Shaping a nanobody for an acidic surface with nonpolar patches

A surface that mixes carboxylates with nonpolar side chains poses a double problem. Covering the nonpolar parts is favorable, but covering a carboxylate strips away its water, a cost the binder must repay with hydrogen bonds or positive charge. Our example is a glutamate-rich, largely helical site on 2-amino-5-formylamino-6-ribosylaminopyrimidin-4(3H)-one 5'-monophosphate deformylase from Methanosphaera stadtmanae. The binder is a nanobody of 119 residues.

Target sequence: MSSNNIKLKYDSGNILSKDVHSIGIIALGSHRENHGAALPIDTDSKIAANVALNVATKTGATFLGIFYGATEYDYIKHGHHLKKDDLVNKQIIPQLINIKKQLNIKSVIIVNGHGGNNLIIEDIDKISKKTELKIIFNNSIIESEGPHACTGELSMGAVLGITDMTSLKEHENFIKHPEVGMVGLKEARDNEPIINKEALTIEKEGFEVNMILGQDMLENAQKEIINEVKKLL

Starting nanobody: QLQLVETGGGLVKPGGSLRLSCVVSGFDLSFYYMAWVRQAPGKELEWVSSINSLRGRIYYEDSVKGRFTISTDNAKNTLYLQMSSLKPEDTAVYYCARVGIYGFYPAYWGQGTQVTVSS

The two are predicted to dock like this:
């Protein structure tokens, strides 16, 4: 796409409609999630925030930043996480109430970058009722990225400039970095059949960094969320 | 609007074959783990097979391995399940789903198609 000069309308650059600013886009990641040797511990947050910001930029929706906390399943034992109820009741709901009050937001798309946050899916209706917001929880990144800290995240991270290409050999040391592909996380593998099958494949075949794949994955996530913005208008 | 529509179910004798189809609209299935899941009467949902065509990853539950083949036609945005050597225990409603690999939950489901294997 060639570079374009956007023309601001209505004092804000409302791209899709006058009402698009009533739609907020906020990332939800993890700031402290081990990602092996080649990816930073806040990879989830950086990918989710990048996708959220790009959608907001392309649509004119309000970029609301990122939540600071994350949650996780009990059988996954790395990183630093909140209990689900603490994430929901002490961070998400109060922050959304304040955002609605200050900005007159009517709906929010939460862009999820962390698999453990799937625990809050059952709470989305509660959050919506308590905040009086229409809420979409978007999992496009998580449902397409594949195993933890492997080809999907390495490739998206390379596009973002956060993948350390010099550390890829160390990254495949599954004893030192058991969270990569969840290869060394026995309890997670025992509880999640697809995780176990992917871990076996990663042990045998490894992973790769593919910039074209990374770009395609980021663009696909953006496209899906742009469609969600359009549905909210 | 996201839709997953399964077809191809029916009544078949043990040892027979069926081909299930799932036409997907509203998203590009090649980016995601797409799965067949099934629910026999009175049972919990059971994962059967999954495919992520962009990554070239195909997995099967052990009881169907060698009998079932999952595939896609990405140009038609369609998921398939070729079932062979069908057994009475394969009797279930079969659902096409978009799934995550963490905390297994189908994000989007079809309405399902009934497969009945009986003498």
């Amino acid at each position: 796409m060639s570079s374009n000069n956007i023309k601001l309308k209505y004092d804000s650059g409302n791209i899709l409609s006058k009402d698009v600013h009533s739609i907020g886009i906020i990332a939800l990641g993890s700031h402290r999630e081990n990602h092996g040797a080649a990816l930073p511990i806040d990879t989830d947050s950086k990918i989710a925030a990048n996708v959220a910001l790009n959608v907001a930029t392309k649509t004119g929706a309000t970029f609301l930043g990122i939540f600071y906390g994350a949650t996780e399943y009990d059988y996954i034992k790395h990183g630093h996480h909140l209990k689900k109820d603490d994430l929901v009741n002490k961070q998400i709901i109060p922050q959304l109430i304040n955002i609605k009050k200050q900005l007159n937001i009517k709906s929010v798309i939460i862009v999820n970058g962390h698999g453990g946050n799937n625990l809050i899916i059952e709470d989305i209706d509660k959050i919506s009722k308590k905040t009086e917001l229409k809420i979409i929880f978007n999992n496009s990144i998580i449902e397409s990225e594949g195993p933890h800290a492997c080809t999907g995240e390495l490739s998206m991270g390379a596009v973002l400039g956060i993948t350390d290409m010099t550390s890829l050999k160390e990254h495949e040391n599954f004893i030192k970095h058991p969270e990569v592909g969840m290869v060394g996380l026995k309890e997670a593998r025992d509880n999640e059949p697809i995780i176990n099958k992917e871990a076996l494949t990663i042990e045998k075949e490894g992973f790769e960094v593919n910039m074209i794949l990374g770009q395609d994955m980021l663009e696909n996530a953006q496209k899906e969320i742009i469609n969600e913005v359009k549905k909210l208008l | 609007q996201l839709q997953l529509v399964e077809t191809g179910g029916g009544l078949v004798k043990p040892g027979g074959s069926l081909r299930l189809s799932c036409v997907v609209s509203g998203f590009d299935l090649s980016f995601y783990y797409m799965a067949w899941v099934r629910q026999a009467p009175g049972k919990e949902l059971e994962w059967v097979s999954s495919i992520n065509s962009l990554r070239g990853r195909i997995y099967y539950e052990d009881s169907v391995k060698g009998r079932f083949t999952i595939s896609t036609d990405n140009a038609k945005n369609t998921l398939y399940l070729q079932m062979s050597s069908l057994k009475p225990e394969d009797t279930a409603v079969y659902y096409c789903a978009r799934v995550g690999i963490y905390g297994f939950y189908p994000a989007y489901w079809g309405q399902g198609t009934q497969v009945t294997v009986s003498s």

Every structure and every effect on binding described here is a computational prediction, not a measurement. Numbering is sequential along each chain and follows no antibody scheme. Each trial edits the incumbent, the best design so far, and is ranked against it.

Trial 1 makes the edit Y33P in CDR1, and the variant ranks far lower than the start. The tyrosine lies against target G146 and E198 and hydrogen-bonds to E198. With proline, the nanobody has no reliably predicted placement. Proline removes the phenol and the backbone NH and also restricts the loop, any of which could be responsible.

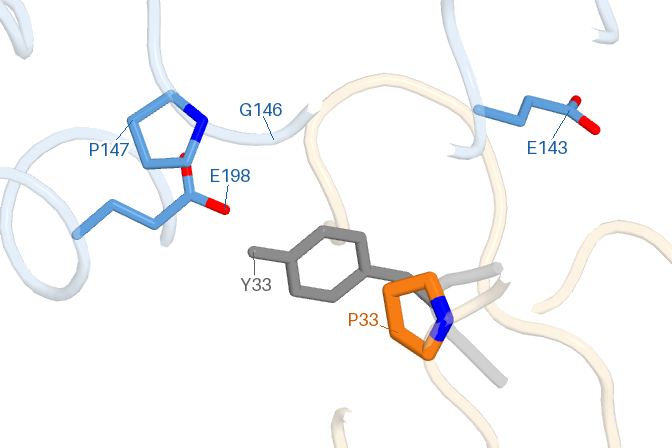
Y33P near target E143, G146, P147 and E198, with the old side chain in gray, the new one in orange and target residues in blue. These views use one predicted model apiece and draw its polar contacts as dashes; only those that persist from model to model count as bonds in the text.

In trial 2, Y102R in CDR3 also ranks far lower. The tyrosine rests against target G115, M182 and I195, while its backbone hydrogen-bonds to target N118. The arginine variant gives no dependable complex to inspect, but a charged group is plausibly a poor match for these nonpolar neighbors, however acidic the wider site.

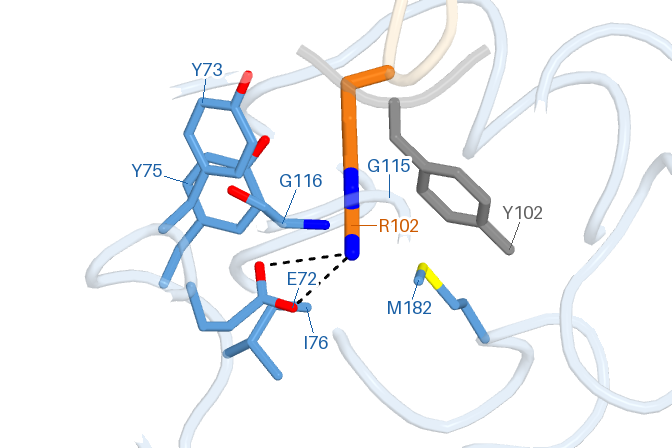
Y102R among target E72, Y73, Y75, I76, G115 and M182.

Trial 3 combines N52H in CDR2 with G100V in CDR3, and the pair ranks higher. Binder N52 only grazes target S144, whereas histidine hydrogen-bonds to its backbone. Likewise, glycine hardly reaches target E143, whereas valine sits against it. Nearby, binder L54 gains contact with target M217, and binder R55 loses its hydrogen bond to the backbone of target E145. Both edits appear to fill gaps along one stretch of the target, though neither can be credited alone. Both are carried forward in the new incumbent.

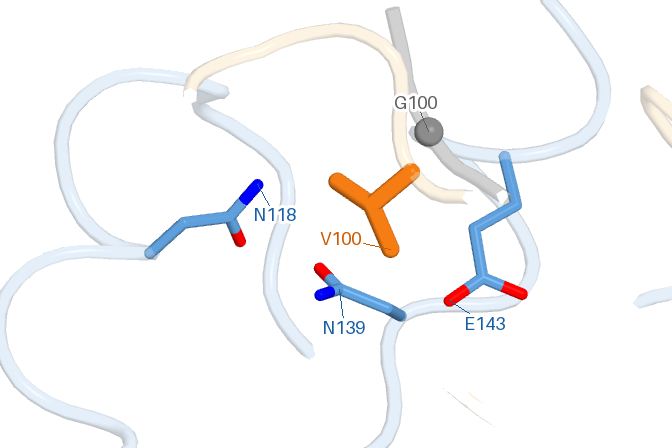
G100V beside target N118, N139 and E143.

Trial 4, V100Y, ranks about level with the incumbent. Tyrosine keeps the contact with target E143 and extends to G115, N118 and I142, but the salt bridge between binder R57 and target E198 disappears. The position evidently has room for a ring, and gains may simply offset losses. A larger footprint need not improve predicted binding. Valine stays.

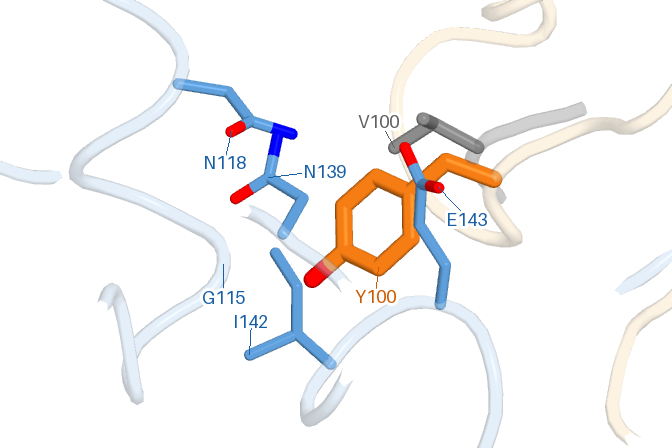
V100Y with target G115, N118, N139, I142 and E143.

With F104K in CDR3, trial 5 ranks far lower. The phenylalanine leans on target I194, and its backbone hydrogen-bonds to target E192. Lysine might seem a natural partner for that glutamate, yet the prediction cannot place the variant with confidence. A likely reading is that a flexible, charged chain cannot replace the ring's nonpolar cover over I194.

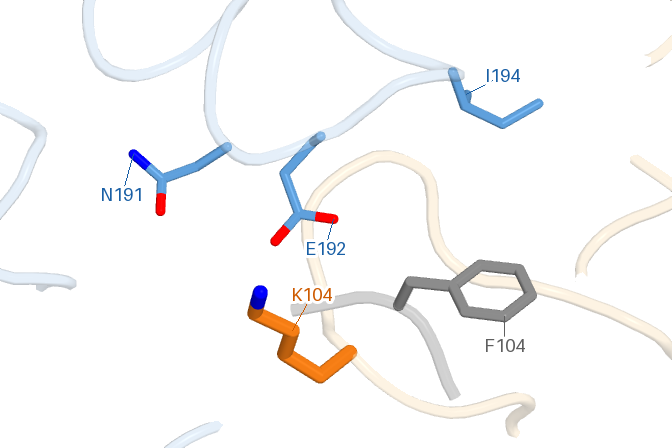
F104K next to target N191, E192 and I194.

Trial 6 tests Y33F, which ranks far lower. In the incumbent, Y33 touches target G146, I194 and E198 and hydrogen-bonds to E198. Phenylalanine lacks only the hydroxyl, yet, like proline, it leaves the binding mode uncertain. The shared loss points to the hydroxyl, probably because a partly buried carboxylate needs its donor.

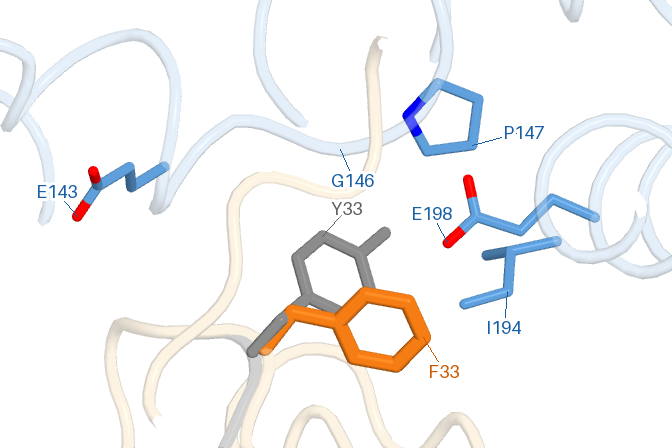
Y33F with target E143, G146, P147, I194 and E198.

In trial 7, the CDR3 edit A107T ranks higher. Alanine scarcely meets target E143, while threonine both nestles against it and donates a hydrogen bond. A backbone-to-backbone hydrogen bond also appears between binder Y33 and target E143, although Y33 loses contact with target I194. Better polar pairing around E143 is a reasonable explanation, and T107 joins the incumbent.

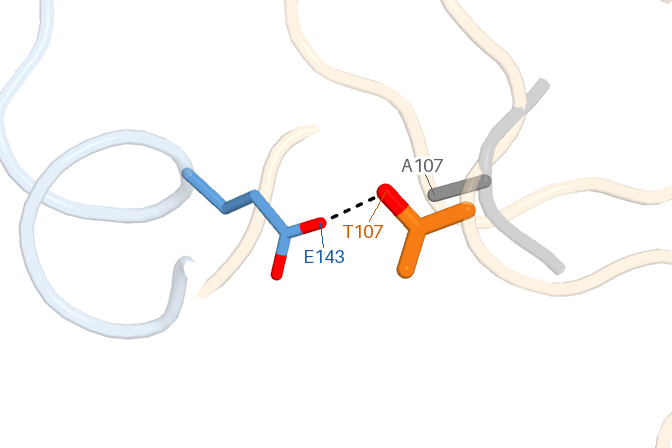
A107T beside target E143.

Trial 8 pairs Y105A with T107A, both in CDR3, and ranks far lower. Binder Y105 covers target I121, whereas alanine there makes no lasting contact. The return to A107 gives up the hydrogen bond to target E143. This drop is larger than the gain from A107T, which suggests that the ring at 105 also contributes, although Y105A is not tested alone against this incumbent.

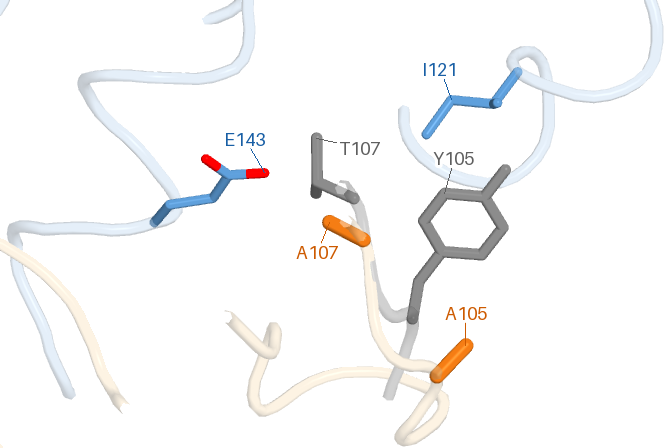
Y105A and T107A with target I121 and E143.

The CDR2 edits R57S and Y59E make up trial 9, and together they rank far lower. Arginine contacts target T201 and forms a salt bridge with target E205; serine instead hydrogen-bonds to target E198. Tyrosine lies along target K197 and E198 and hydrogen-bonds to E198 and T201. Glutamate keeps the K197 contact and the T201 bond but puts negative charge beside E198, which also loses its hydrogen bond from binder Y33. Making the binder more negative opposite an acidic helix probably explains the drop, with each edit's share unknown.

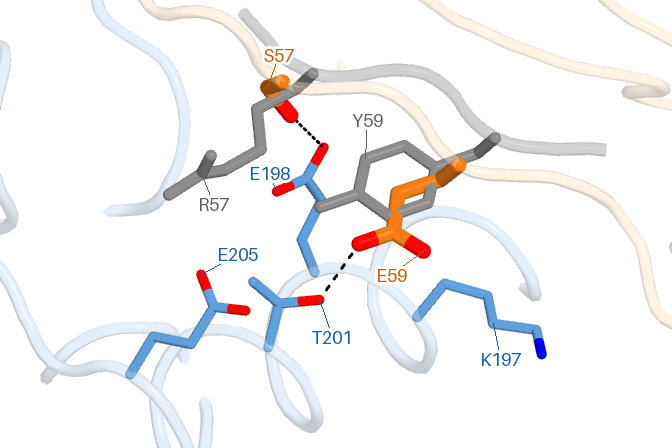
R57S and Y59E facing target K197, E198, T201 and E205.

Trial 10, V99I in CDR3, ranks slightly higher. Valine makes only glancing contact with target E143, and isoleucine brushes both E143 and target I194. Such marginal contacts do not really explain the small gain. The edit is carried forward.

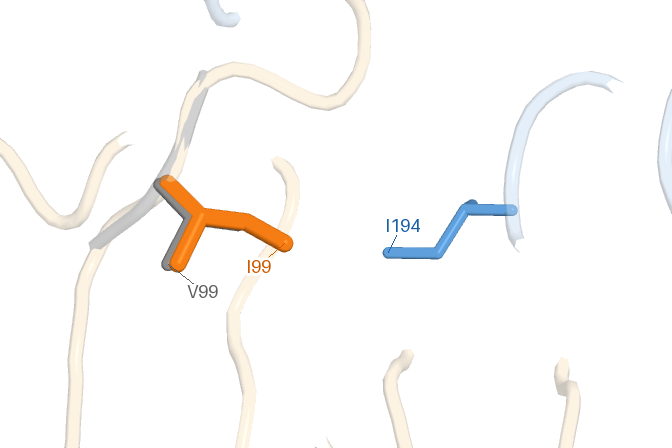
V99I near target I194.

In trial 11, Y102I leaves the ranking essentially unchanged. In the current incumbent, Y102 hydrogen-bonds to target E72 and touches E72, Y73, Y75, I76, G115, M182 and E192. Isoleucine keeps target Y73, I76 and G115, adds I195 and has no hydroxyl to offer E72. Set beside Y102R, this suggests that nonpolar bulk matters more here than the hydrogen bond. The incumbent keeps tyrosine.

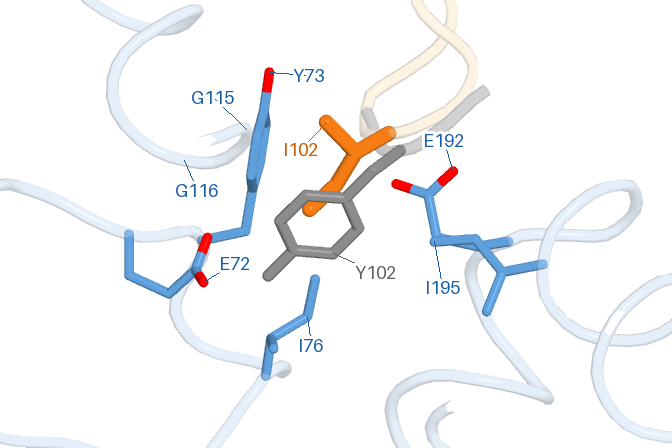
Y102I among target E72, Y73, I76, G115, E192 and I195.

Trial 12 introduces Y32N in CDR1 and ranks lower. Tyrosine lies across target S140, E143 and S144 and hydrogen-bonds to target N220 and E224. Asparagine only skims E143 and E224, and the backbone bond between binder Y33 and target E143 is lost. An amide can form hydrogen bonds, but this one seems too short to reach the tyrosine's partners.

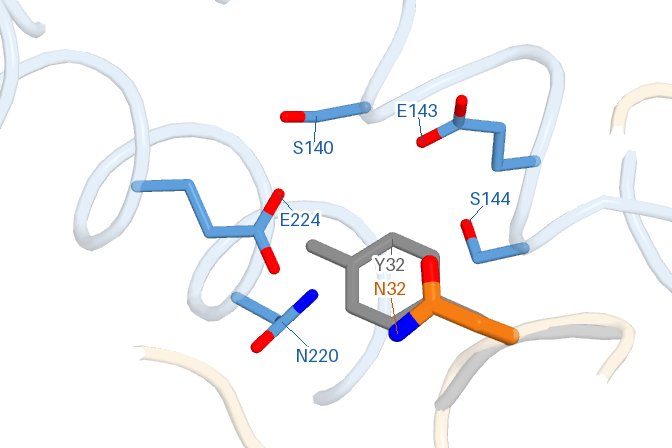
Y32N with target S140, E143, S144, N220 and E224.

Y32T, in trial 13, ranks lower as well. Threonine stays against target E143 but loses the rest of the tyrosine's contacts, including the bonds to target N220 and E224. A hydroxyl alone is apparently insufficient without a long, rigid ring to position it.

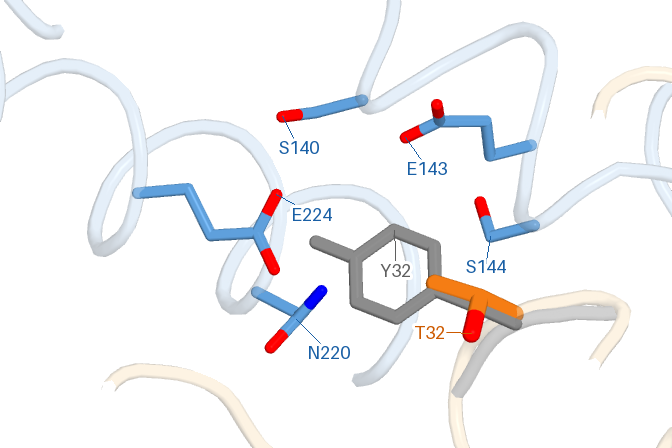
Y32T with target S140, E143, S144, N220 and E224.

Trial 14 joins R55S in CDR2 to Y102V in CDR3, and the result ranks far lower. In the incumbent, R55 lies against target G146 and M217 and forms a salt bridge with target E198, whereas serine holds no consistent contact. Valine at 102 retains only target Y73 and G115. Since isoleucine is tolerated there, it is tempting to blame the lost arginine. Valine is smaller than isoleucine, however, so either edit or both may be responsible.

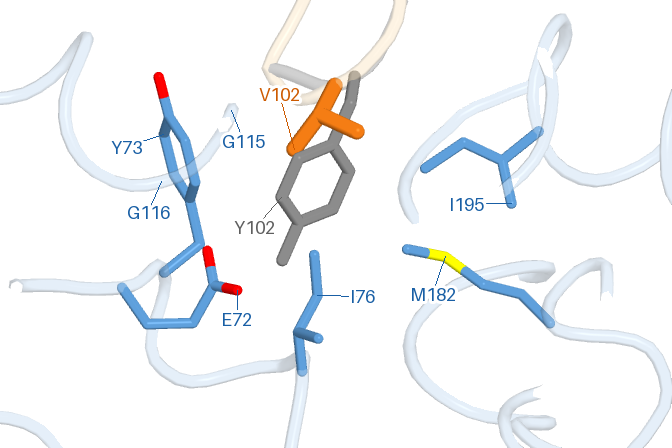
Y102V among target E72, Y73, I76, G115, M182 and I195.

The best design of the series is the incumbent from trial 10, carrying N52H, V99I, G100V and A107T. It ranks far higher than the start, and its interface is predicted with confidence.

Final nanobody: QLQLVETGGGLVKPGGSLRLSCVVSGFDLSFYYMAWVRQAPGKELEWVSSIHSLRGRIYYEDSVKGRFTISTDNAKNTLYLQMSSLKPEDTAVYYCARIVIYGFYPTYWGQGTQVTVSS

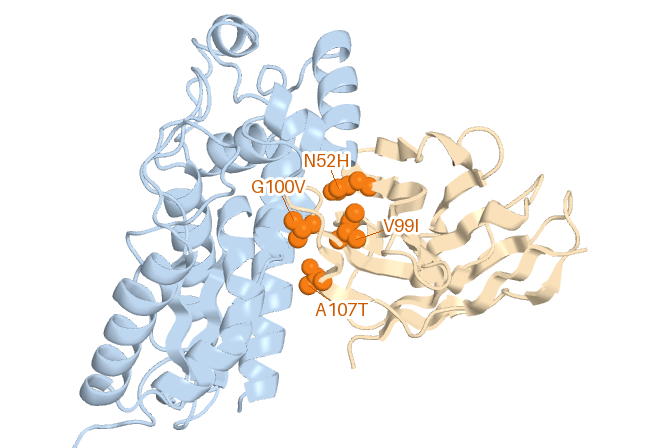
The whole final complex, with the target in pale blue, the binder in pale orange and side chains that differ from the start as orange spheres.

The predictions favor a binder that supplies partners for this target's glutamates. Around target E143 and S144, that means a small hydrogen-bond donor at binder 107 and the H52 and V100 pair, alongside the salt bridges of binder R98, which no trial varies. Tyrosine is favored at binder 33, where its hydroxyl meets target E198, and at binder 32, where it reaches target N220 and E224. Opposite target E198, T201 and E205, the favored set is binder R55, R57 and Y59, offering positive charge and donors, though the evidence comes from combined edits.

The nonpolar patches call for nonpolar cover: binder F104 on target I194, probably binder Y105 on target I121, and tyrosine or isoleucine at binder 102. For predicted binding, the things to avoid are positive charge at binder 102 or 104, short side chains at 32, loss of the hydroxyl at 33, and a more negative CDR2 facing the acidic helix.